User: A binder to a protein surface has to cover greasy side chains while accommodating the charged ones between them. Here that surface belongs to a putative nucleic acid-binding protein from Archaeoglobales, which contains a PIN domain, and the binder is a 67-residue minibinder.

Target sequence: MPDRVVFDSSVIAAIFFGEEGVAEVAEKIVEESGRIYTVDFAVAEITNVAWKKVVFEKENRELVKLALEKSIEFIDSVCEVLSSEELYESAFRISVEKGLTAYDSFFIAASEKLAAPLATADRRLYEKAENAILVSNQG

Starting binder: DEEEEELEDRAKEAFRAFRKMFRRFFRLVNSGGSFDDIFEAYILMNLFFYLYASAVKAPRRIRRRRQ

Here is the predicted structure of the unmutated complex.
Amino acid sequence: MPDRVVFDSSVIAAIFFGEEGVAEVAEKIVEESGRIYTVDFAVAEITNVAWKKVVFEKENRELVKLALEKSIEFIDSVCEVLSSEELYESAFRISVEKGLTAYDSFFIAASEKLAAPLATADRRLYEKAENAILVSNQG
Amino acid sequence: DEEEEELEDRAKEAFRAFRKMFRRFFRLVNSGGSFDDIFEAYILMNLFFYLYASAVKAPRRIRRRRQ
């Protein structure tokens, strides 16, 4: 496992909101990685994941809120957070070149800046990133 | 770096403990477990998360002081 790894919001969501199989894969990356990085607006993205859990998946609001709070604590206390202000030029270039959303491209930009793999549960992002780890149920 | 390895090992142990209690808490609430079991899992998951975060942060402080 790498000394440095970038987590996107999907991997953080896998840990705190995911089904047991996917959560276990993400959790092993946490255990085996040295330093975990993410981008500052991951807070906003994980909040949106929590909202979908309640509104569309009909999960219990208070339990979802508690999982959200823990995911934010993970970002704030465990992750080394890169500023989107330092990444936006690279993220814009990547988004145009690779046909990705700007939001997804910030995580690739962070991966490039740190020369570190991007861990993601999003297959499309995994396929377009040059240095990525796919977090999926079977590995 | 024996200090960093010890802290990394403590972080791994604490994260495993946190993960176990986090899953137990949600499982108990969703299955209608006893209040005492739910409360214990809640307290322990928060304690182990605190220990985990503390173990992760300590190596950063050591590296900064050496610079």

How do the two meet?

Expert: The binder's first helix runs from the target's Glu27 and Glu31, past Phe16, to Leu63 and Leu66. Its second helix follows the target's Lys70, Phe74 and Val78 toward Glu80. All structures and outcomes here are computed by a prediction model, with no measurements of binding behind them.

User: I'll name binder substitutions and the target residues they face. What does p.Phe15Tyr/p.Phe26Glu/p.Ala53Glu do? Phe15 lies against Glu27, Val30 and Glu31, Phe26 covers Leu63, Leu66 and Ala67, and Ala53 grazes Ser77 and Val78.

Expert: This variant underperforms the start in silico by a wide margin. The model cannot place it reliably. Putting carboxylates beside nonpolar surface is probably costly, but no single substitution can be blamed.

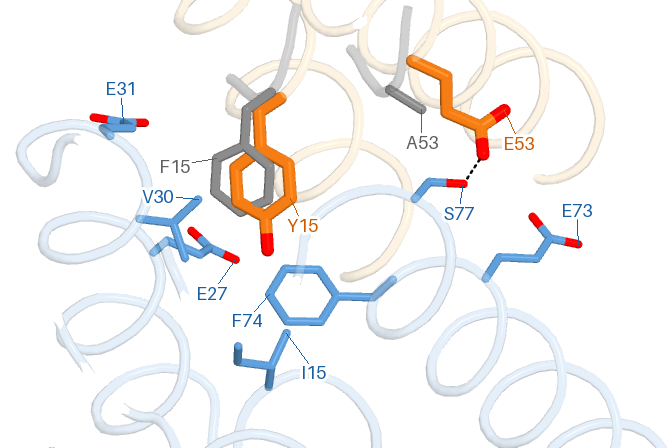
Binder substitutions p.Phe15Tyr and p.Ala53Glu near target Glu27, Val30, Glu31, Phe74 and Ser77, with old side chains gray, new ones orange and target residues blue. The close-ups each come from a single predicted structure, whose polar contacts are dashed; a bond that most other predictions lack is treated as absent in the text.

User: What about p.Phe26Arg/p.Tyr52Lys? Phe26 covers that leucine patch, and Tyr52 rests on the target's Phe74 and Val78.

Expert: It is expected to be a much weaker binder than the start. No dependable binding arrangement emerges. Both substitutions trade a ring for a charge facing hydrophobic residues, so either could be responsible.

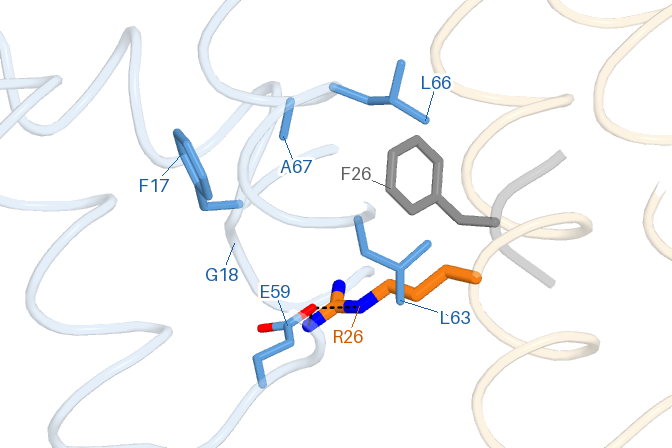
Binder p.Phe26Arg beside target Leu63, Leu66 and Ala67.

User: And p.Phe15Leu/p.Phe26Tyr? These rings touch the target around Val30 and Leu63, respectively.

Expert: Again the variant falls far below the start in silico, with its position on the target uncertain. Leucine may fill the space at 15 poorly, or the tyrosine hydroxyl may suit the leucine patch badly; the pair leaves this open.

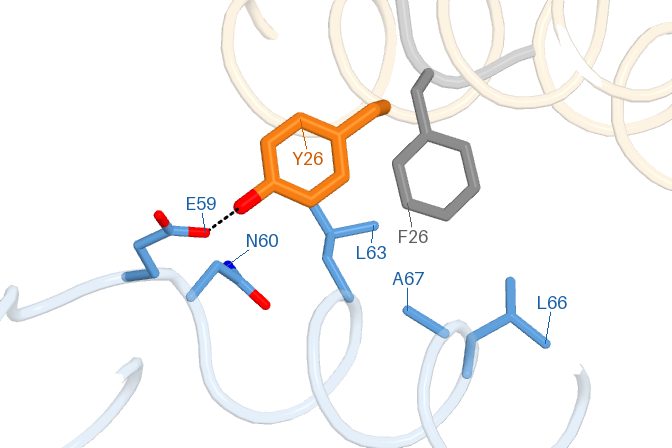
Binder p.Phe26Tyr with target Asn60, Leu63, Leu66 and Ala67.

User: What happens with p.Tyr52Lys alone, replacing the ring on the target's Phe74 and Val78?

Expert: A far weaker binder than the start is expected. This substitution is enough to leave the complex unresolved, which suggests that the patch needs a broad ring that a flexible, charged lysine cannot replace.

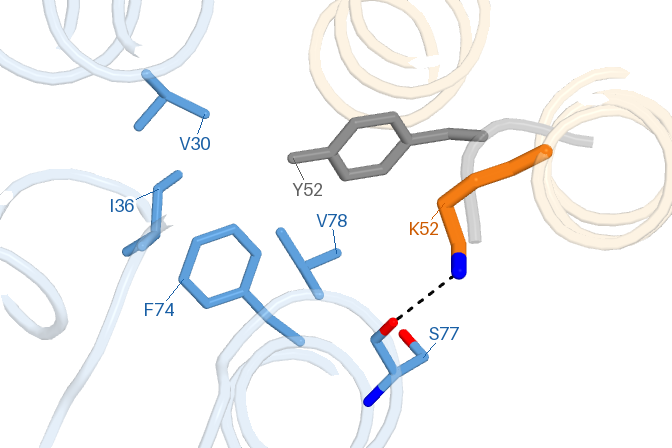
Binder p.Tyr52Lys among target Val30, Ile36, Phe74 and Val78.

User: Next is p.Arg23Lys/p.Arg64Lys. Arg23 forms salt bridges with the target's Glu24 and Glu27, while Arg64 has no lasting partner.

Expert: The variant outperforms the start in silico and becomes the best design so far. Lys23 pairs with Glu27 alone, Lys64 stays free, and binder Phe22 loses touch with target Ala67. These contacts do not explain the gain.

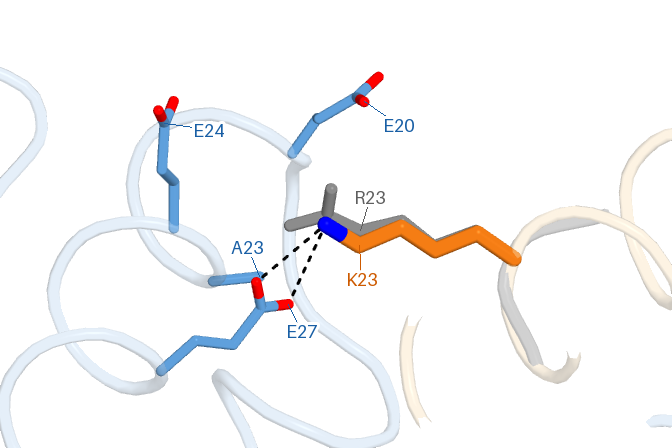
Binder p.Arg23Lys near target Glu24 and Glu27.

User: On that background, how does p.Lys12Arg/p.Phe25His/p.Arg60Ile fare? Lys12 touches the target's Glu31, and Phe25 its Leu63 and Leu66. Arg60 hydrogen-bonds to the Val78 backbone and lies along Glu80, forming a salt bridge.

Expert: It performs about as well as the best design so far in silico and is not kept. Arg12 adds a hydrogen bond to the Glu31 backbone, while His25 and Ile60 only brush the target. Gains and losses may cancel.

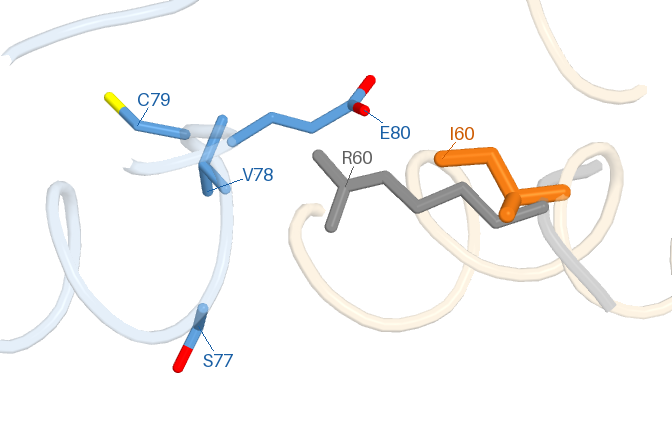
Binder p.Arg60Ile beside target Val78, Cys79 and Glu80.

User: What about p.Asn30Met/p.Met45Tyr? Asn30 skims the target's Leu63, and Met45 sits against Leu66.

Expert: This pair is expected to give a weaker binder and is dropped. Met30 remains marginal, and Tyr45 turns to target Lys70. Binder Phe26 and Tyr42 lose Leu66, and Lys23 loses its salt bridge. Those losses may outweigh new packing around Lys70, though neither substitution is isolated.

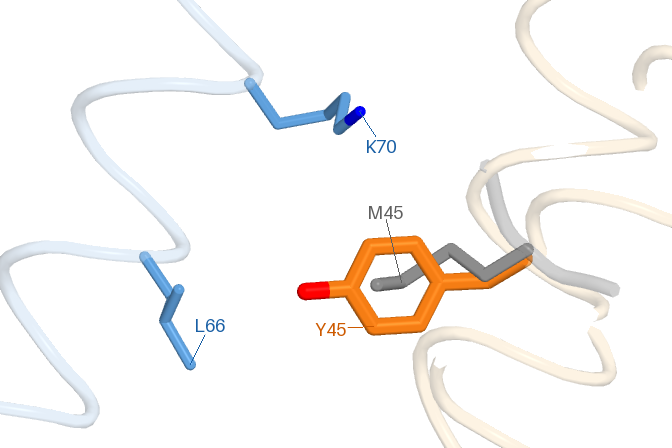
Binder p.Met45Tyr with target Leu66 and Lys70.

User: Then p.Arg19Met? Arg19 touches the target's Ile15 and Glu27, with a hydrogen bond to the Ile15 backbone and a salt bridge to Glu27.

Expert: It outperforms the best design so far in silico and is carried forward. Met19 keeps the packing without the polar bonds, and binder Phe22 regains target Ala67. The position probably benefits more from nonpolar bulk than from charge, especially with binder Lys23 available to pair with Glu27.

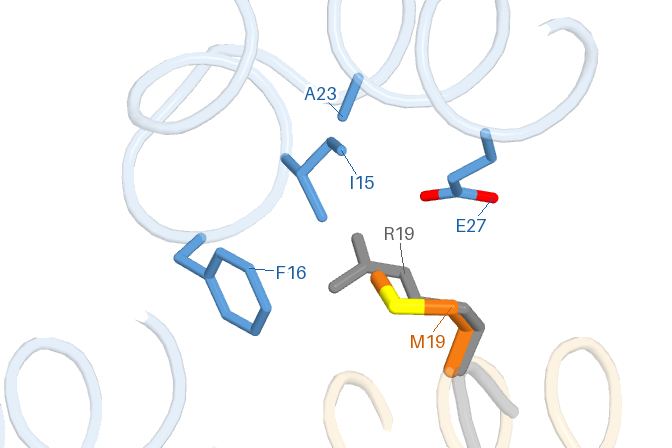
Binder p.Arg19Met near target Ile15, Phe16 and Glu27.

User: How about p.Arg16Ile/p.Tyr42Phe? Arg16 lies along the target's Glu31 in a salt bridge, and Tyr42 touches Leu66.

Expert: The expectation is a much weaker binder, with no trustworthy placement, so the pair is discarded. Losing the charge partner for Glu31 is a plausible cause, although the missing tyrosine hydroxyl could also matter.

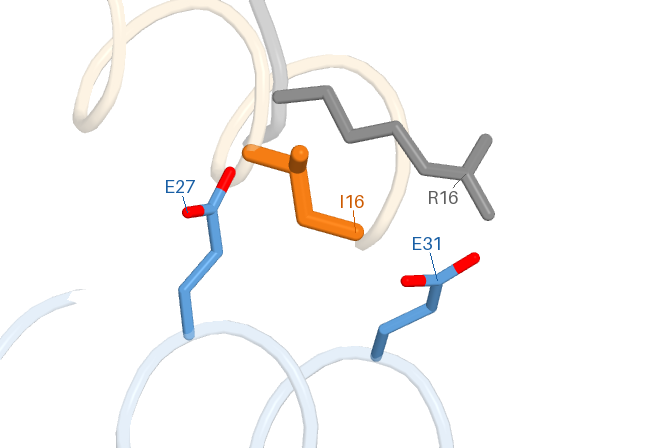
Binder p.Arg16Ile facing target Glu27 and Glu31.

User: What does p.Lys12Arg/p.Phe25His/p.Lys57Gln do? Here Lys12 contacts the target's Glu31, Phe25 its Leu66 and Lys57 its Ser77.

Expert: In silico it outperforms the best design so far, and all three substitutions stay. Arg12 and Gln57 hydrogen-bond to the backbones of Glu31 and Ser77, respectively. His25 makes only light contact, and binder Phe26 loses Leu66 and Ala67. The new bonds may more than repay the lost packing, but the credit belongs to the set.

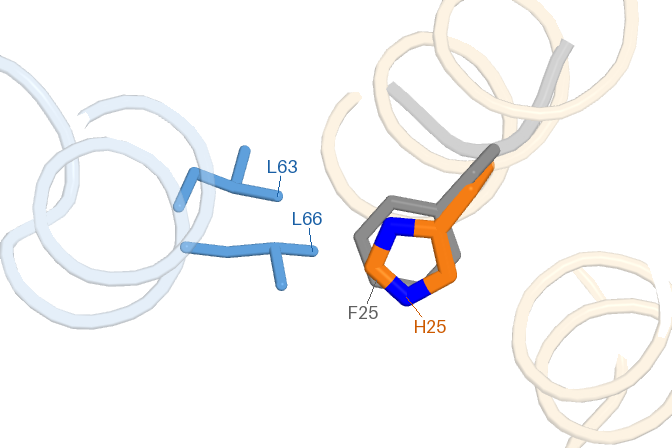
Binder p.Phe25His beside target Leu63 and Leu66.

User: And p.Phe26His/p.Gly33Ala/p.Arg60Ile? Phe26 now rests only on the target's Leu63, Gly33 is in a loop without steady contact, and Arg60 holds Val78 and Glu80.

Expert: Predicted binding is essentially unchanged, and the variant is set aside. His26 still meets Leu63, Ala33 has no partner, Ile60 scarcely reaches Glu80, and binder Tyr42 loses Leu66. Arginine's bonds at 60 seem dispensable in this combination.

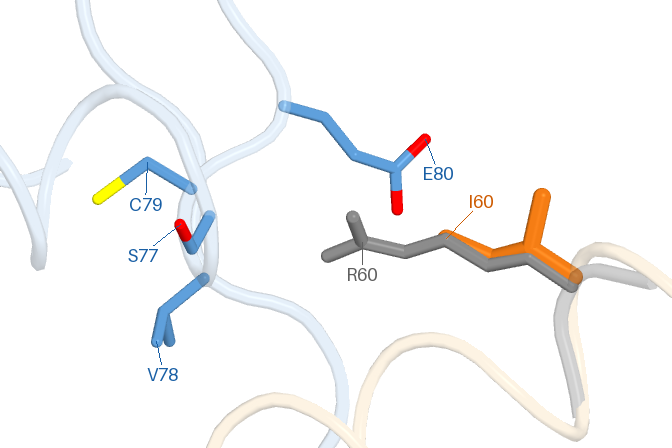
Binder p.Arg60Ile near target Ser77, Val78 and Glu80.

User: What about p.Tyr52His, at the ring lying on the target's Phe74 and Val78?

Expert: It underperforms the best design so far heavily in silico, and the model finds no convincing complex. Histidine is aromatic but smaller and more polar. Taken with the lysine result, this suggests that the patch needs a large, mostly nonpolar face.

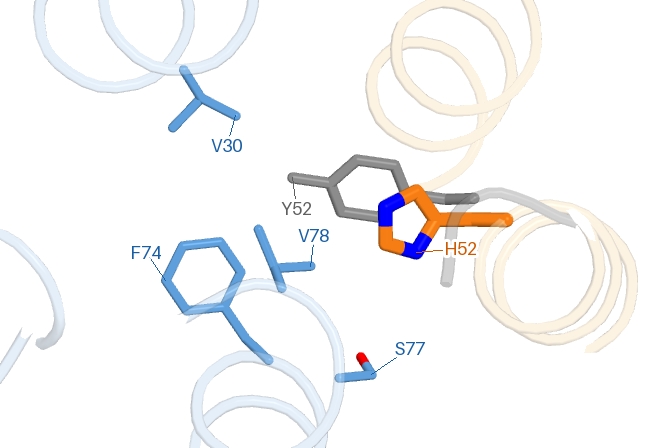
Binder p.Tyr52His with target Val30, Phe74 and Val78.

User: How does p.Arg10Glu/p.Phe26His compare? Arg10 has no persistent target contact, and Phe26 touches Leu63.

Expert: The variant is level with the best design so far in silico and is not adopted. Glu10 stays clear of the target, His26 keeps Leu63, and binder His25 settles against Leu66. A smaller ring apparently suffices at 26 in this background.

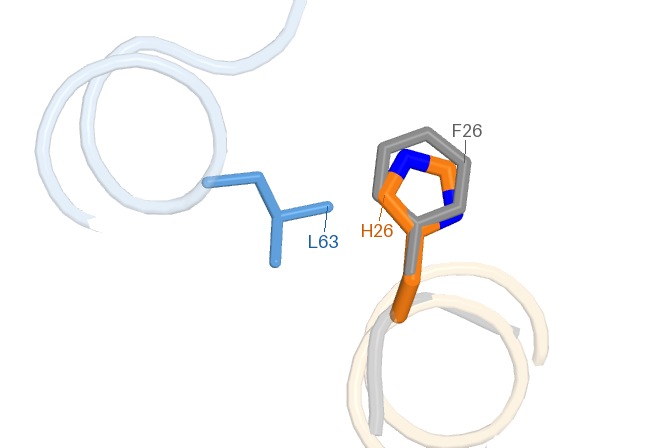
Binder p.Phe26His against target Leu63.

User: Consider p.Asp9Arg/p.Met45Tyr/p.Arg60Ile. Asp9 has no regular partner, Met45 touches the target's Leu66 and Lys70, and Arg60 bonds to Val78 and Glu80.

Expert: This is expected to be a far weaker binder and is dropped. Without a reliable placement, contacts offer no explanation. Reversing the charge at 9 might disturb the binder's own helix, or the substitutions may combine badly.

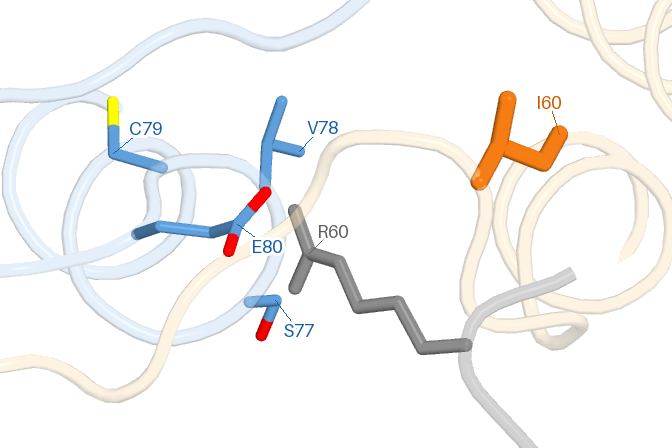
Binder p.Arg60Ile near target Val78 and Glu80, with the variant laid onto the earlier design's pose.

User: What about p.Arg16Leu/p.Val56Tyr/p.Gln57Val? Arg16 pairs with the target's Glu31, Val56 touches Val78, and Gln57 bonds to the Ser77 backbone.

Expert: In silico the variant underperforms badly, so it is not kept. Leu16 touches Glu31 without a salt bridge. Tyr56 keeps Val78 and bonds to the backbone of target Gly34, while Val57 exchanges the hydrogen bond for packing against Ser77 and Val78. Binder Phe15, Phe22 and Arg60 all lose some contact. Both variants lacking Arg16 fare poorly, hinting that its charge matters, though neither isolates it.

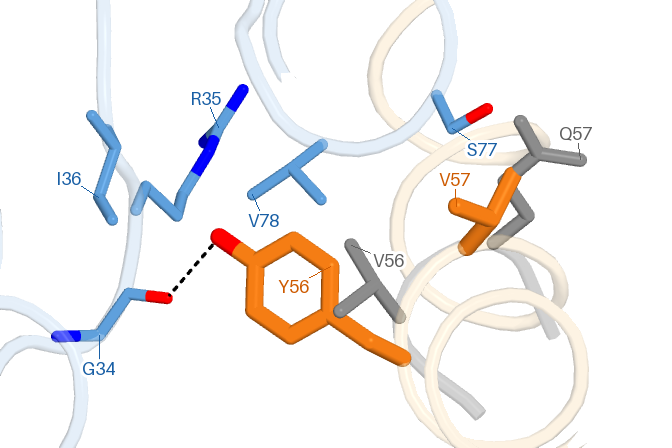
Binder p.Val56Tyr and p.Gln57Val near target Gly34, Ser77 and Val78.

User: And p.Met45Tyr/p.Pro59Ala? Met45 lies against the target's Leu66 and Lys70, and Pro59 makes no steady contact.

Expert: A stronger binder is expected, and this becomes the best design so far. Tyr45 rests against Lys70, Ala59 remains free, and binder Arg63 now touches target Arg35, while Tyr42 loses Leu66. Replacing proline may steady the second helix. Since Tyr45 also appears in variants that underperform, it cannot be called beneficial by itself.

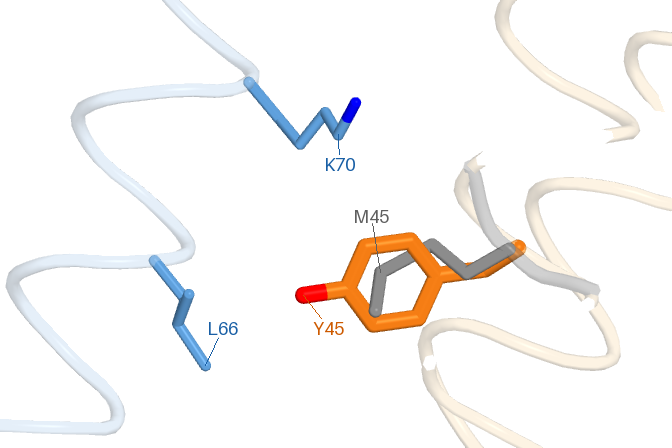
Binder p.Met45Tyr beside target Leu66 and Lys70.

User: What does p.Phe26His/p.Arg60Ile do here? Phe26 touches the target's Leu63, and Arg60 lies against Glu80 while bonding to the Val78 backbone.

Expert: It matches the best design so far in silico, near enough, and is not retained. His26 keeps Leu63, and Ile60 keeps Glu80 without the backbone bond. Both positions seem to allow some latitude.

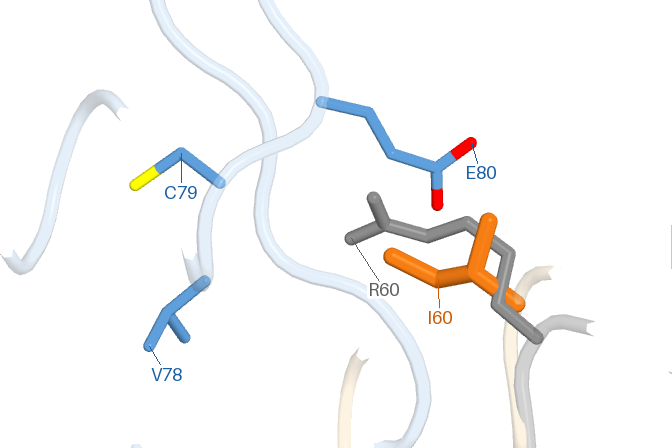
Binder p.Arg60Ile with target Val78, Cys79 and Glu80.

User: Which design is best overall?

Expert: It is the one carrying p.Lys12Arg/p.Arg19Met/p.Arg23Lys/p.Phe25His/p.Met45Tyr/p.Lys57Gln/p.Pro59Ala/p.Arg64Lys. It is expected to be a much stronger binder than the start, and its interface is modelled with confidence.

Final binder: DEEEEELEDRAREAFRAFMKMFKRHFRLVNSGGSFDDIFEAYILYNLFFYLYASAVQAARRIRKRRQ

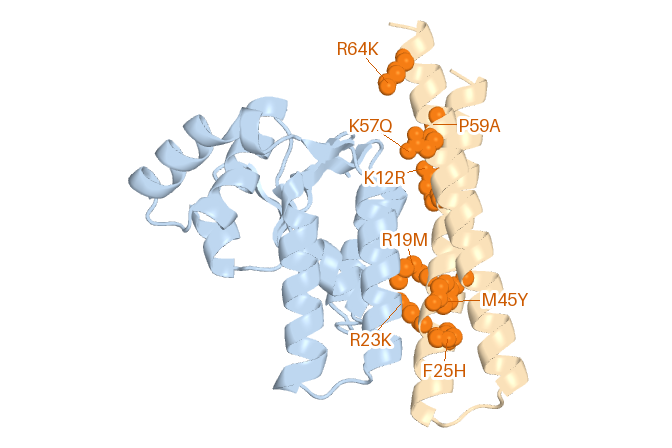
The whole final complex, with the target pale blue, the binder pale orange and side chains that differ from the start as orange spheres.

User: So what does this target want from a binder?

Expert: The predictions favor a nonpolar core with polar bonds around it. The clearest preferences are binder Tyr52 over target Phe74 and Val78, and Met19 rather than arginine against target Ile15 and Glu27. Binder Phe15, Phe18, Phe22 and Phe49 supply further aromatic packing, though none is tested alone.

Around that core, the favored design offers Arg12 and Arg16 to target Glu31, Lys23 to Glu27 and Gln57 to the Ser77 backbone. It also pairs Tyr45, against target Lys70, with a helix-friendly Ala59. The evidence for all these comes from combined substitutions. Binder positions 26 and 60 accept histidine and isoleucine together without predicted gain.

The predictions argue most firmly against lysine or histidine at binder position 52 and, more tentatively, against removing the positive charge at 16 or placing glutamate, arginine or tyrosine at 26.